A binder to this site on a HEPN domain-containing protein from the Patescibacteria group faces a mixed chemical problem. The mostly helical surface combines leucine, methionine and tyrosine with charges of both signs, and covering a greasy patch can strip water from its polar neighbours. Every structure and binding outcome here is a computer prediction, not a laboratory measurement.

The target's sequence is: MNHDKQQLGALAMDLKRVALGYHRGSTKMAERFLEEALKRQRELKFIKNPPYLNKLLKSLTKLAKEKNKEKLAEDALMYSTLFQNYAIKLRQP

The binder, a nanobody of 115 residues, starts as: QLQLVESGGGLVQAGGSMRLSCAASRNSDDYMYGWHRQAPGKQRELVAKILGEFTLYADSVKGRFTISRDNTKNTVYLQMNSLKVEDTAVYYCAARDIDTREYYWGQGTQVTVSS

A model of the two together, with the target as the first chain:
């Protein structure tokens, strides 16, 4: 079982729900999933990834402090997409 | 210190095409690049952005504009097809450092779409 793949997939899902929550005006739900994403960030801090993915992971703390919720939602969707695509690649034939 | 230089703007007829280029002063995957535009009397708005394989477009330009990146030339492109008069604006290249989230902006290039 690859725990890194599972944790990255869950992180991507949390961030997708952050983006969706803010887009739909479900602010409290979005904030809850952002907290979950930050918990997973701490579990994934030392994964060996292409450098820009580690920078995205590290910057999640700063993203969570973004006051413009439309910008936060846009970035969360971008982070979600990139983490999901990487998690898919961790399964090699 | 990242520097961005736009080129390719000018006058084009409605329905036409134009490609904007943005040369970055250094080769780095550590930046999210994008294009923004500002029409007279309006606020600057996002047009498109790119990081790795992720792209995002404003609804008003989806299907007509394409952002792309050539890492070998440190250049970001905006291909604009099926241009409309409402696409008239000053177009700005932008880069955001992934770590610091600081923005760097180009000087802007005018795009004018005539009917």
């Amino acid at each position: 079982m690859n725990h890194d793949k599972q944790q990255l997939g869950a992180l991507a899902m949390d961030l997708k729900r952050v983006a969706l929550g803010y887009h739909r005006g479900s602010t409290k739900m979005a904030e809850r999933f952002l907290e979950e994403a930050l918990k997973r960030q701490r579990e994934l801090k030392f994964i060996k990834n292409p450098p820009y993915l580690n920078k995205l992971l590290k910057s999640l703390t700063k993203l969570a402090k973004e006051k413009n919720k439309e910008k936060l939602a846009e970035d969360a969707l971008m982070y979600s997409t990139l983490f999901q695509n990487y998690a898919i690649k961790l399964r090699q034939p | 210190q990242l520097q961005l230089v736009e080129s390719g703007g000018g006058l084009v007829q409605a329905g036409g095409s134009m490609r904007l280029s943005c040369a970055a002063s250094r080769n780095s995957d550590d930046y999210m690049y994008g294009w923004h535009r500002q029409a007279p009397g309006k606020q600057r708005e996002l047009v498109a952005k790119i990081l790795g394989e992720f792209t995002l477009y404003a609804d008003s330009v989806k299907g007509r504009f394409t952002i792309s990146r050539d890492n070998t030339k440190n250049t970001v492109y905006l291909q604009m097809n099926s241009l409309k008069v409402e696409d008239t604006a000053v177009y700005y290249c932008a880069a955001r450092d992934i770590d610091t989230r600081e923005y760097y902006w180009g000087q802007g290039t005018q795009v004018t779409v005539s009917s």

Numbering runs sequentially along each chain and follows no antibody scheme. All mutations are in the nanobody, whose binding loops are CDR1, CDR2 and CDR3. Each round starts from, and is compared with, the best design so far, called the template.

## Round 1

What is the verdict on glutamate 53 to aspartate, where the CDR2 glutamate hydrogen-bonds to target Asn85 and forms a salt bridge with target Lys89?

It is predicted to be beneficial and becomes the template. Asp53 gives up the salt bridge but keeps the hydrogen bond and rests against Asn85, while binder Arg101 leaves target Leu63. The shorter side chain may fit more snugly here.

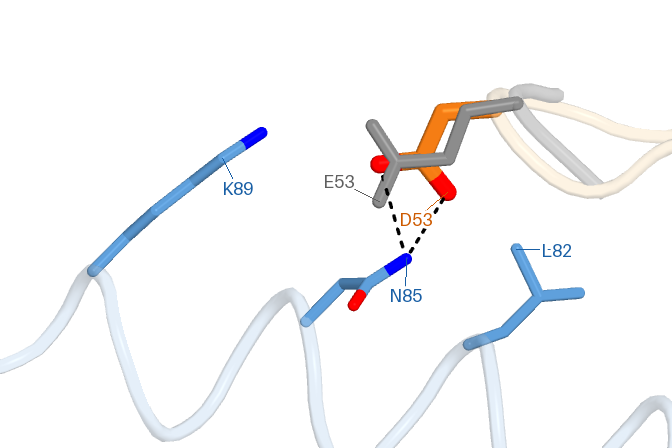
Glutamate 53 (gray) to aspartate (orange), with target Leu82, Asn85 and Lys89 (blue). In every panel, a dashed line is a polar contact in that particular model; the text goes by what most predictions agree on, which may be fewer bonds.

## Round 2

Assume aspartate 53 to glutamine is introduced, replacing that partner of target Asn85. Is binding predicted to drop?

Yes, sharply. No reliable bound arrangement emerges. Glutamine can also form hydrogen bonds, so its extra length or missing charge may be the trouble.

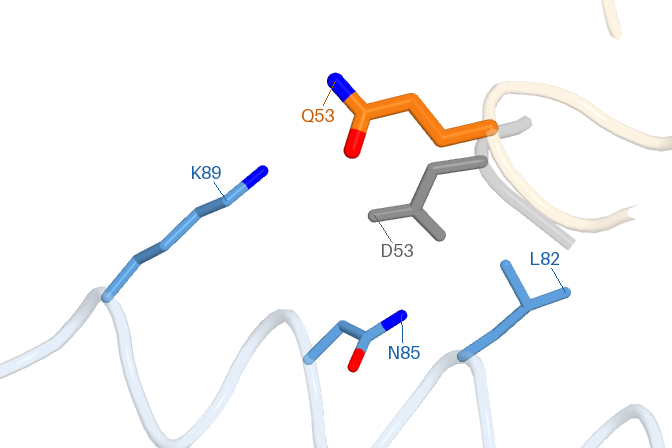
Aspartate 53 to glutamine, overlaid on the template's pose, near target Asn85 and Lys89.

## Round 3

Following isoleucine 98 to phenylalanine, at a CDR3 position touching target Tyr52, Lys55 and Leu56, how does the binder compare with the template?

It is predicted to bind far worse and cannot be placed with confidence. A rigid aromatic ring may be too bulky for this spot.

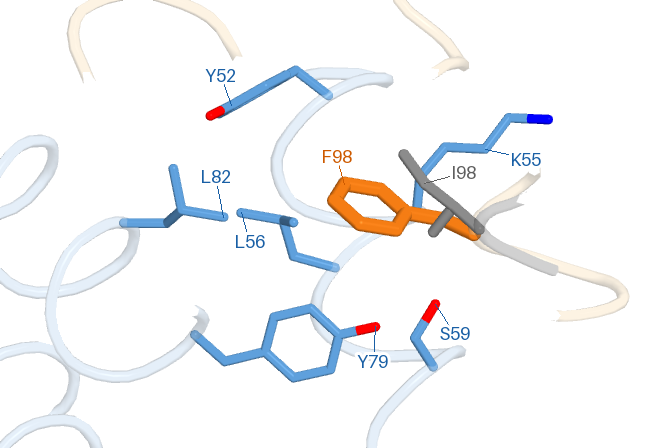
Isoleucine 98 to phenylalanine, with target Tyr52, Lys55 and Leu56.

## Round 4

Is aspartate 99 to glycine harmful or helpful, given that this CDR3 residue's backbone hydrogen-bonds to target Lys62?

Very harmful, according to the prediction, which finds no convincing pose. Glycine retains the backbone atoms for that bond, so the likelier costs are the lost charge and a floppier loop.

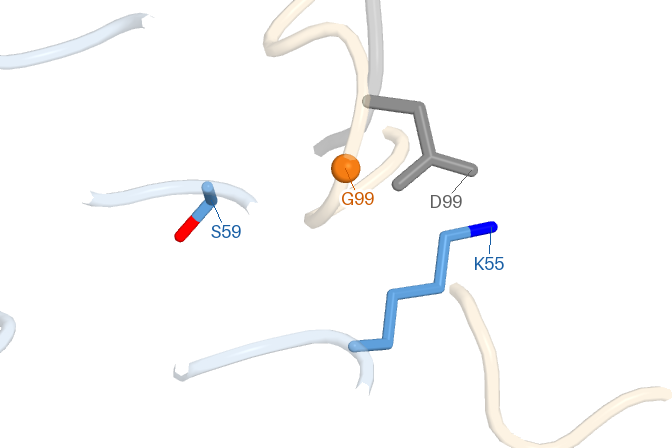
Aspartate 99 to glycine, with target Lys55 and Ser59.

## Round 5

In CDR2, Phe54 lies on target Met78, Thr81 and Leu82, and binder Leu56 grazes target Glu74. Frankly, is phenylalanine 54 to proline plus leucine 56 to phenylalanine bad news?

Yes, predicted binding suffers. The nanobody shifts, putting Pro54 on target Tyr52 and Leu82, and Phe56 on target Met78 and Thr81. Other contacts rearrange, and binder Lys49 loses its salt bridge to target Glu74. The new ring may be claiming the old ring's patch, though neither mutation can be blamed alone.

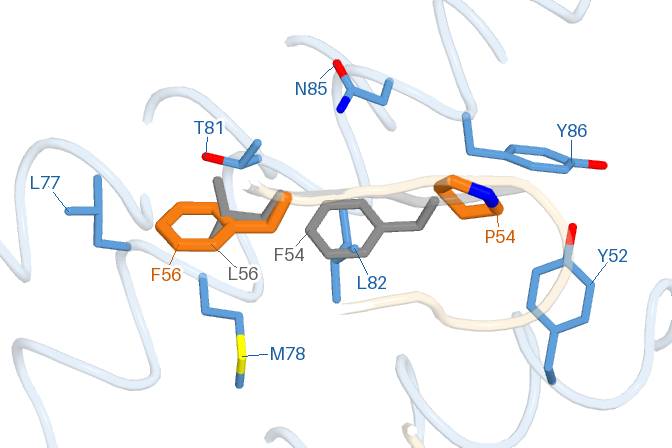
Phenylalanine 54 to proline and leucine 56 to phenylalanine, with the template overlaid on the new pose, near target Tyr52, Met78, Thr81 and Leu82.

## Round 6

Asp29 in CDR1 only brushes target Tyr52, as binder Leu56 does target Glu74. What is the verdict on aspartate 29 to asparagine with leucine 56 to isoleucine?

The pair is predicted to be strongly detrimental, leaving no dependable pose. Such faint contacts do not explain so large a loss.

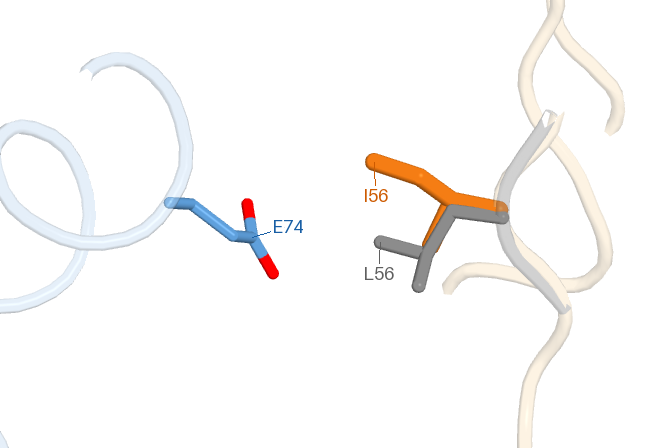
Leucine 56 to isoleucine, overlaid on the template's pose, beside target Glu74.

## Round 7

Suppose glycine 52 to arginine is introduced where CDR2 skims target Tyr52 and Leu82. Is binding expected to fall?

Yes, it is expected to fall. Arg52 hydrogen-bonds to target Asn85, but the nanobody sits differently, perhaps because the original arrangement has little room for a long side chain.

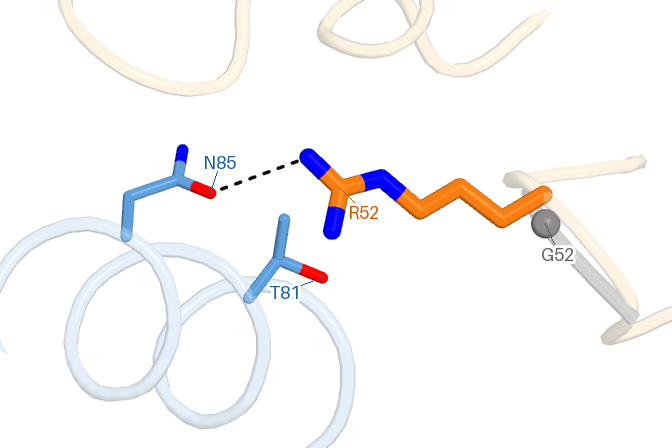
Glycine 52 to arginine, with the template overlaid on the new pose, near target Thr81 and Asn85.

## Round 8

After aspartate 99 to arginine, at the backbone link to target Lys62, how does the binder compare?

Its modelled binding is far worse than the template's. It adopts another pose, with Arg99 just reaching target Tyr52 and Leu82. A positive charge probably sits badly near target Lys55 and Lys62.

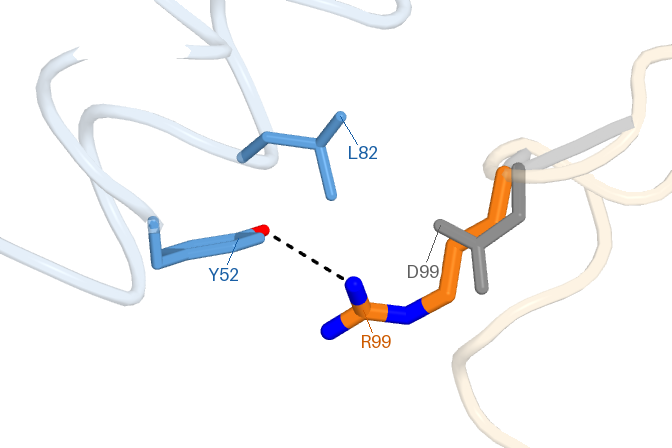
Aspartate 99 to arginine, with the template overlaid on the new pose, near target Tyr52 and Leu82.

## Round 9

Met32 in CDR1 touches target Met78, while binder Phe54 covers target Met78, Thr81 and Leu82. Is methionine 32 to isoleucine with phenylalanine 54 to tyrosine harmful or helpful?

Helpful, the prediction says, and both join the template. Each residue keeps the same partners. Isoleucine is less flexible than methionine, and tyrosine preserves the ring while adding a hydroxyl, so either or both might refine the fit.

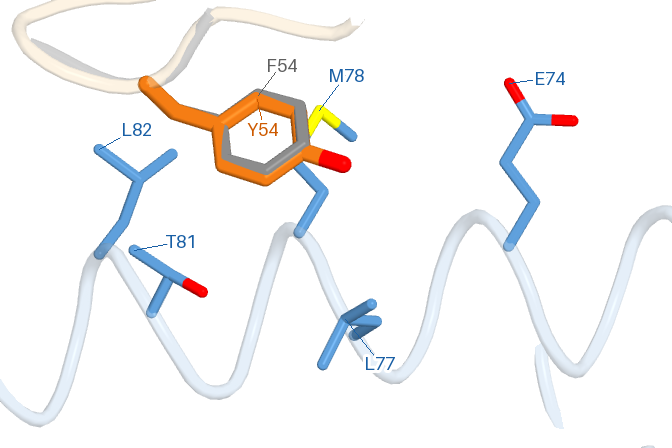
Phenylalanine 54 to tyrosine, with target Met78, Thr81 and Leu82.

## Round 10

Binder Asp99 now forms a salt bridge with target Lys55 as well as its backbone bond to target Lys62. Is aspartate 99 to isoleucine bad news?

Yes, computed binding suffers badly, and the nanobody's placement becomes uncertain. A hydrocarbon side chain cannot pair with lysine's charge, which probably contributes.

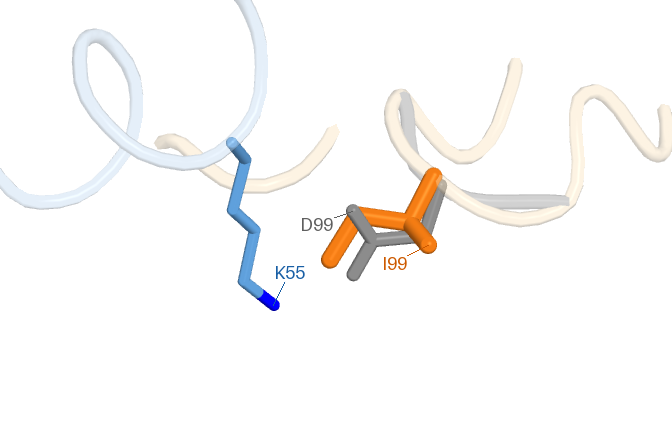
Aspartate 99 to isoleucine, overlaid on the template's pose, beside target Lys55.

## Round 11

What is the verdict on aspartate 99 to valine, at the same link to target Lys55 and Lys62?

It is predicted to be detrimental. Val99 leans on Lys55 without either polar bond, and binder Lys49 lies less closely against target Glu74. Valine costs less than isoleucine, but every replacement tried points to a need for the negative charge.

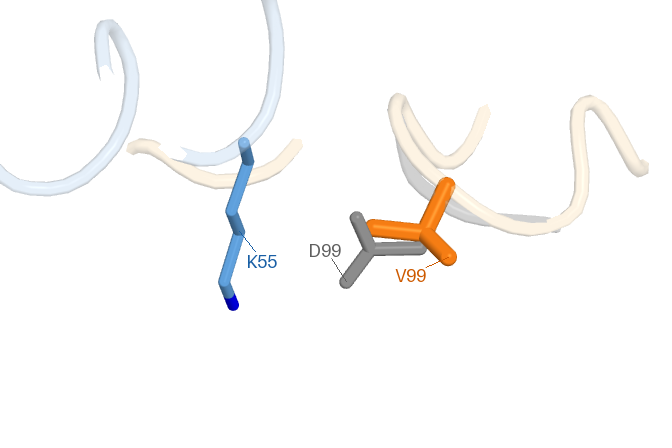
Aspartate 99 to valine, beside target Lys55.

## Round 12

Lys49 in CDR2 lies against target Glu74 and forms salt bridges with it and target Asp75. If lysine 49 to arginine is introduced, is binding predicted to drop?

Yes, it is. Arg49 keeps the salt bridges but loses the close packing against Glu74, suggesting that shape matters as well as charge.

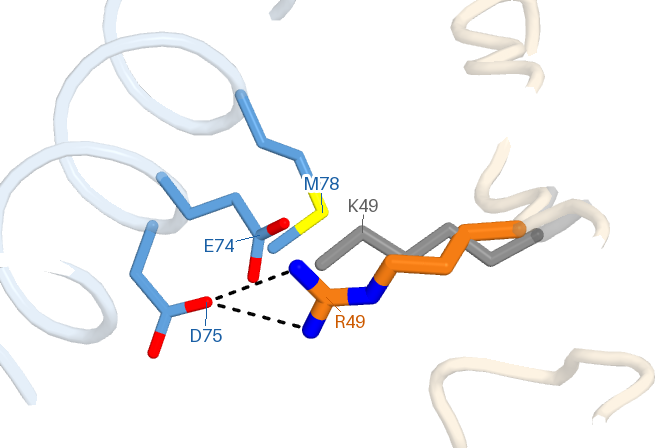
Lysine 49 to arginine, with target Glu74, Asp75 and Met78.

## Round 13

Following aspartate 53 to tryptophan, at the hydrogen bond to target Asn85, how does the binder compare?

It is predicted to bind far worse than the template, with no trustworthy pose. The large ring probably cannot stand in for a compact, charged hydrogen-bond acceptor.

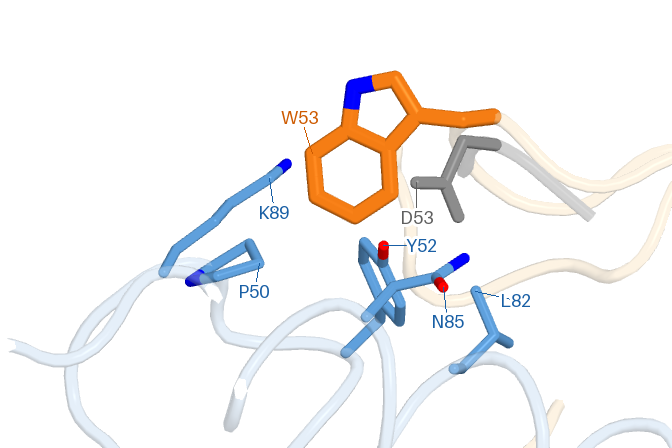
Aspartate 53 to tryptophan, overlaid on the template's pose, near target Tyr52, Asn85 and Lys89.

## Round 14

Binder Asp53 bonds to target Asn85, while Arg101 in CDR3 touches target Lys62 and pairs with target Glu66 and Asp75. Is aspartate 53 to leucine with arginine 101 to asparagine harmful or helpful?

Very harmful, by prediction. Leu53 makes only glancing contacts, Asn101 scarcely reaches target Lys71, and binder Arg96 ends up near that lysine's like charge. The lost hydrogen bond and salt bridges could each contribute.

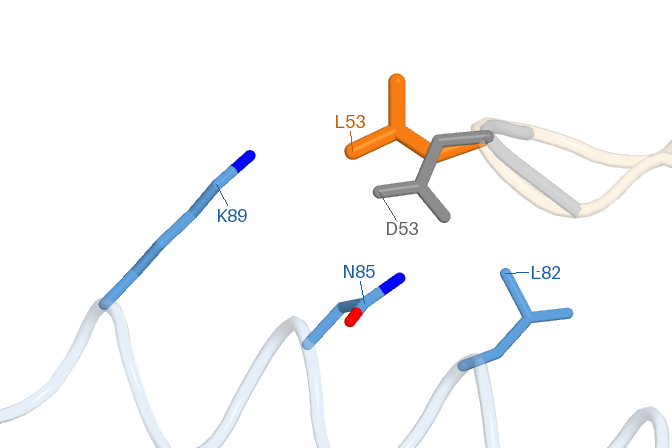
Aspartate 53 to leucine, with target Leu82, Asn85 and Lys89.

## Round 15

Is tyrosine 33 to methionine, at a CDR1 position with no lasting target contact, bad news?

No, it is good news: predicted binding rises, and the mutation enters the template. Met33 has no lasting contact either, but binder Asp30 now nestles against target Tyr52 and hydrogen-bonds to its backbone. The benefit may be indirect, through the shape of the loop.

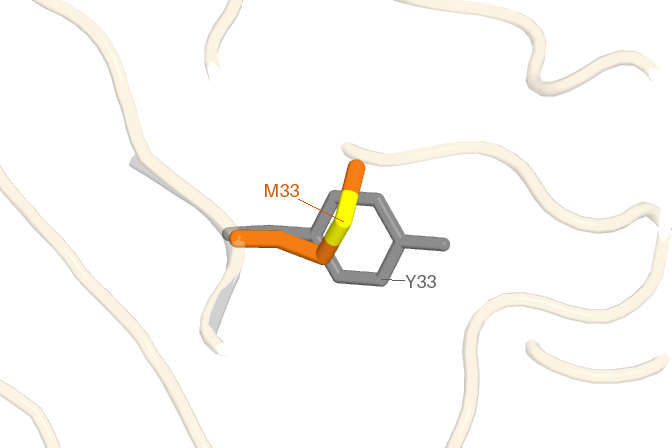
Tyrosine 33 to methionine, with no target residue near enough to draw.

## Round 16

What is the verdict on glycine 52 to arginine in this newer template, where the glycine still skims target Tyr52 and Leu82?

It is again predicted to be detrimental. Arg52 meets target Tyr52, but binder Asp30 loses its bond to that residue's backbone, and binder Leu51 leaves target Tyr52 and Leu56. The arginine seems to crowd out useful contacts.

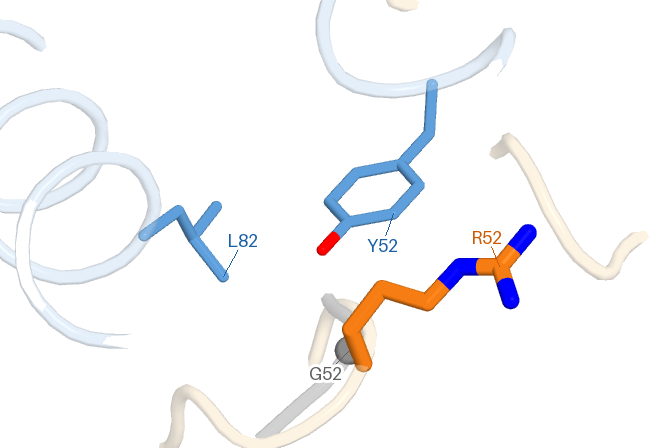
Glycine 52 to arginine, with target Tyr52 and Leu82.

## Round 17

Assume leucine 51 to glycine is introduced where CDR2 presses on target Tyr52, Leu56 and Leu82. Is binding predicted to drop?

Yes, steeply. Gly51 hardly reaches target Leu82, and binder Asp30 loses its hold on target Tyr52. Removing the side chain probably leaves this hydrophobic patch poorly covered.

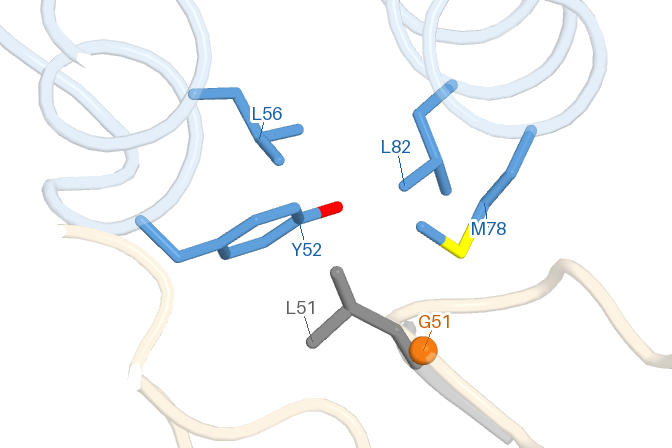
Leucine 51 to glycine, with target Tyr52, Leu56, Met78 and Leu82.

## Round 18

Binder Asp53 bonds to target Asn85, and binder Ile98 sits on target Lys55 and Leu56. After aspartate 53 to isoleucine with isoleucine 98 to leucine, how does the binder compare?

Its computed binding is far worse than the template's. Ile53 touches Asn85 without a hydrogen bond, while Leu98 keeps the old partners and adds target Tyr52. Earlier rounds make the lost aspartate a suspect, but neither mutation is tested alone.

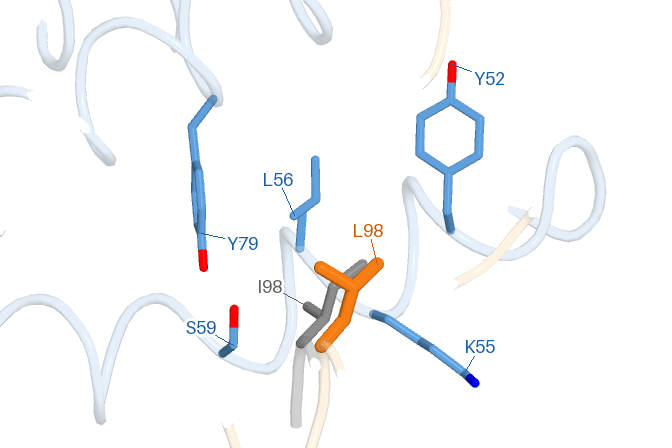
Isoleucine 98 to leucine, with target Tyr52, Lys55 and Leu56.

## Round 19

Asp30 in CDR1 lies against target Tyr52 and Lys55, bonding to the former's backbone and pairing with the latter's charge. Is aspartate 30 to glutamine harmful or helpful?

Neither, apparently: predicted binding is about level, and the template stays. Gln30 retains only the packing against Lys55. The polar bonds seem dispensable, perhaps because binder Asp99 also pairs with that lysine.

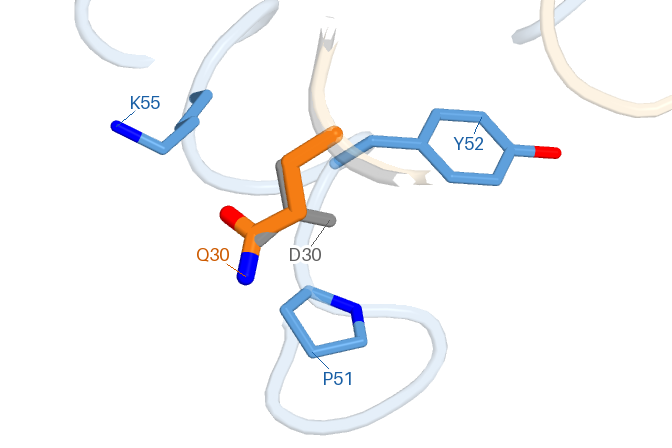
Aspartate 30 to glutamine, with target Pro51, Tyr52 and Lys55.

## The resulting design

Which design comes out best?

The one from round 15, which has a confidently modelled interface and is predicted to bind far better than the start. It carries methionine 32 to isoleucine, tyrosine 33 to methionine, glutamate 53 to aspartate and phenylalanine 54 to tyrosine.

Its sequence is: QLQLVESGGGLVQAGGSMRLSCAASRNSDDYIMGWHRQAPGKQRELVAKILGDYTLYADSVKGRFTISRDNTKNTVYLQMNSLKVEDTAVYYCAARDIDTREYYWGQGTQVTVSS

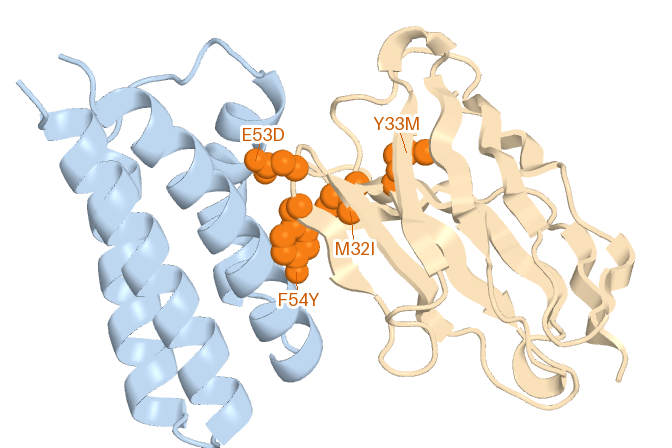
The final complex, with the target pale blue, the binder pale orange and the mutated side chains as orange spheres.

What does this target want from a binder?

The predictions favor hydrophobic cover flanked by matched polar groups. Binder Leu51 covers target Tyr52, Leu56 and Leu82. Binder Ile32 and the ring of Tyr54 share target Met78, and the aliphatic Ile98 sits on target Lys55 and Leu56.

Around that core, they favor short acidic side chains: binder Asp53 for target Asn85, and Asp99 for target Lys55, with its backbone bonded to target Lys62. Positive residues answer the target's acids, with binder Lys49 meeting Glu74, Arg96 meeting Asp75, and Arg101 meeting Glu66 and Asp75, although neither arginine is tested alone. In CDR1, Met33 appears to help indirectly, and position 30 tolerates glutamine.

The predictions argue against replacing the binder's Asp53 or Asp99, stripping the side chain from Leu51, or putting arginine at 49 or 52 or phenylalanine at 98. They favor modest adjustments that preserve the pose, though even a conservative swap can cost predicted binding.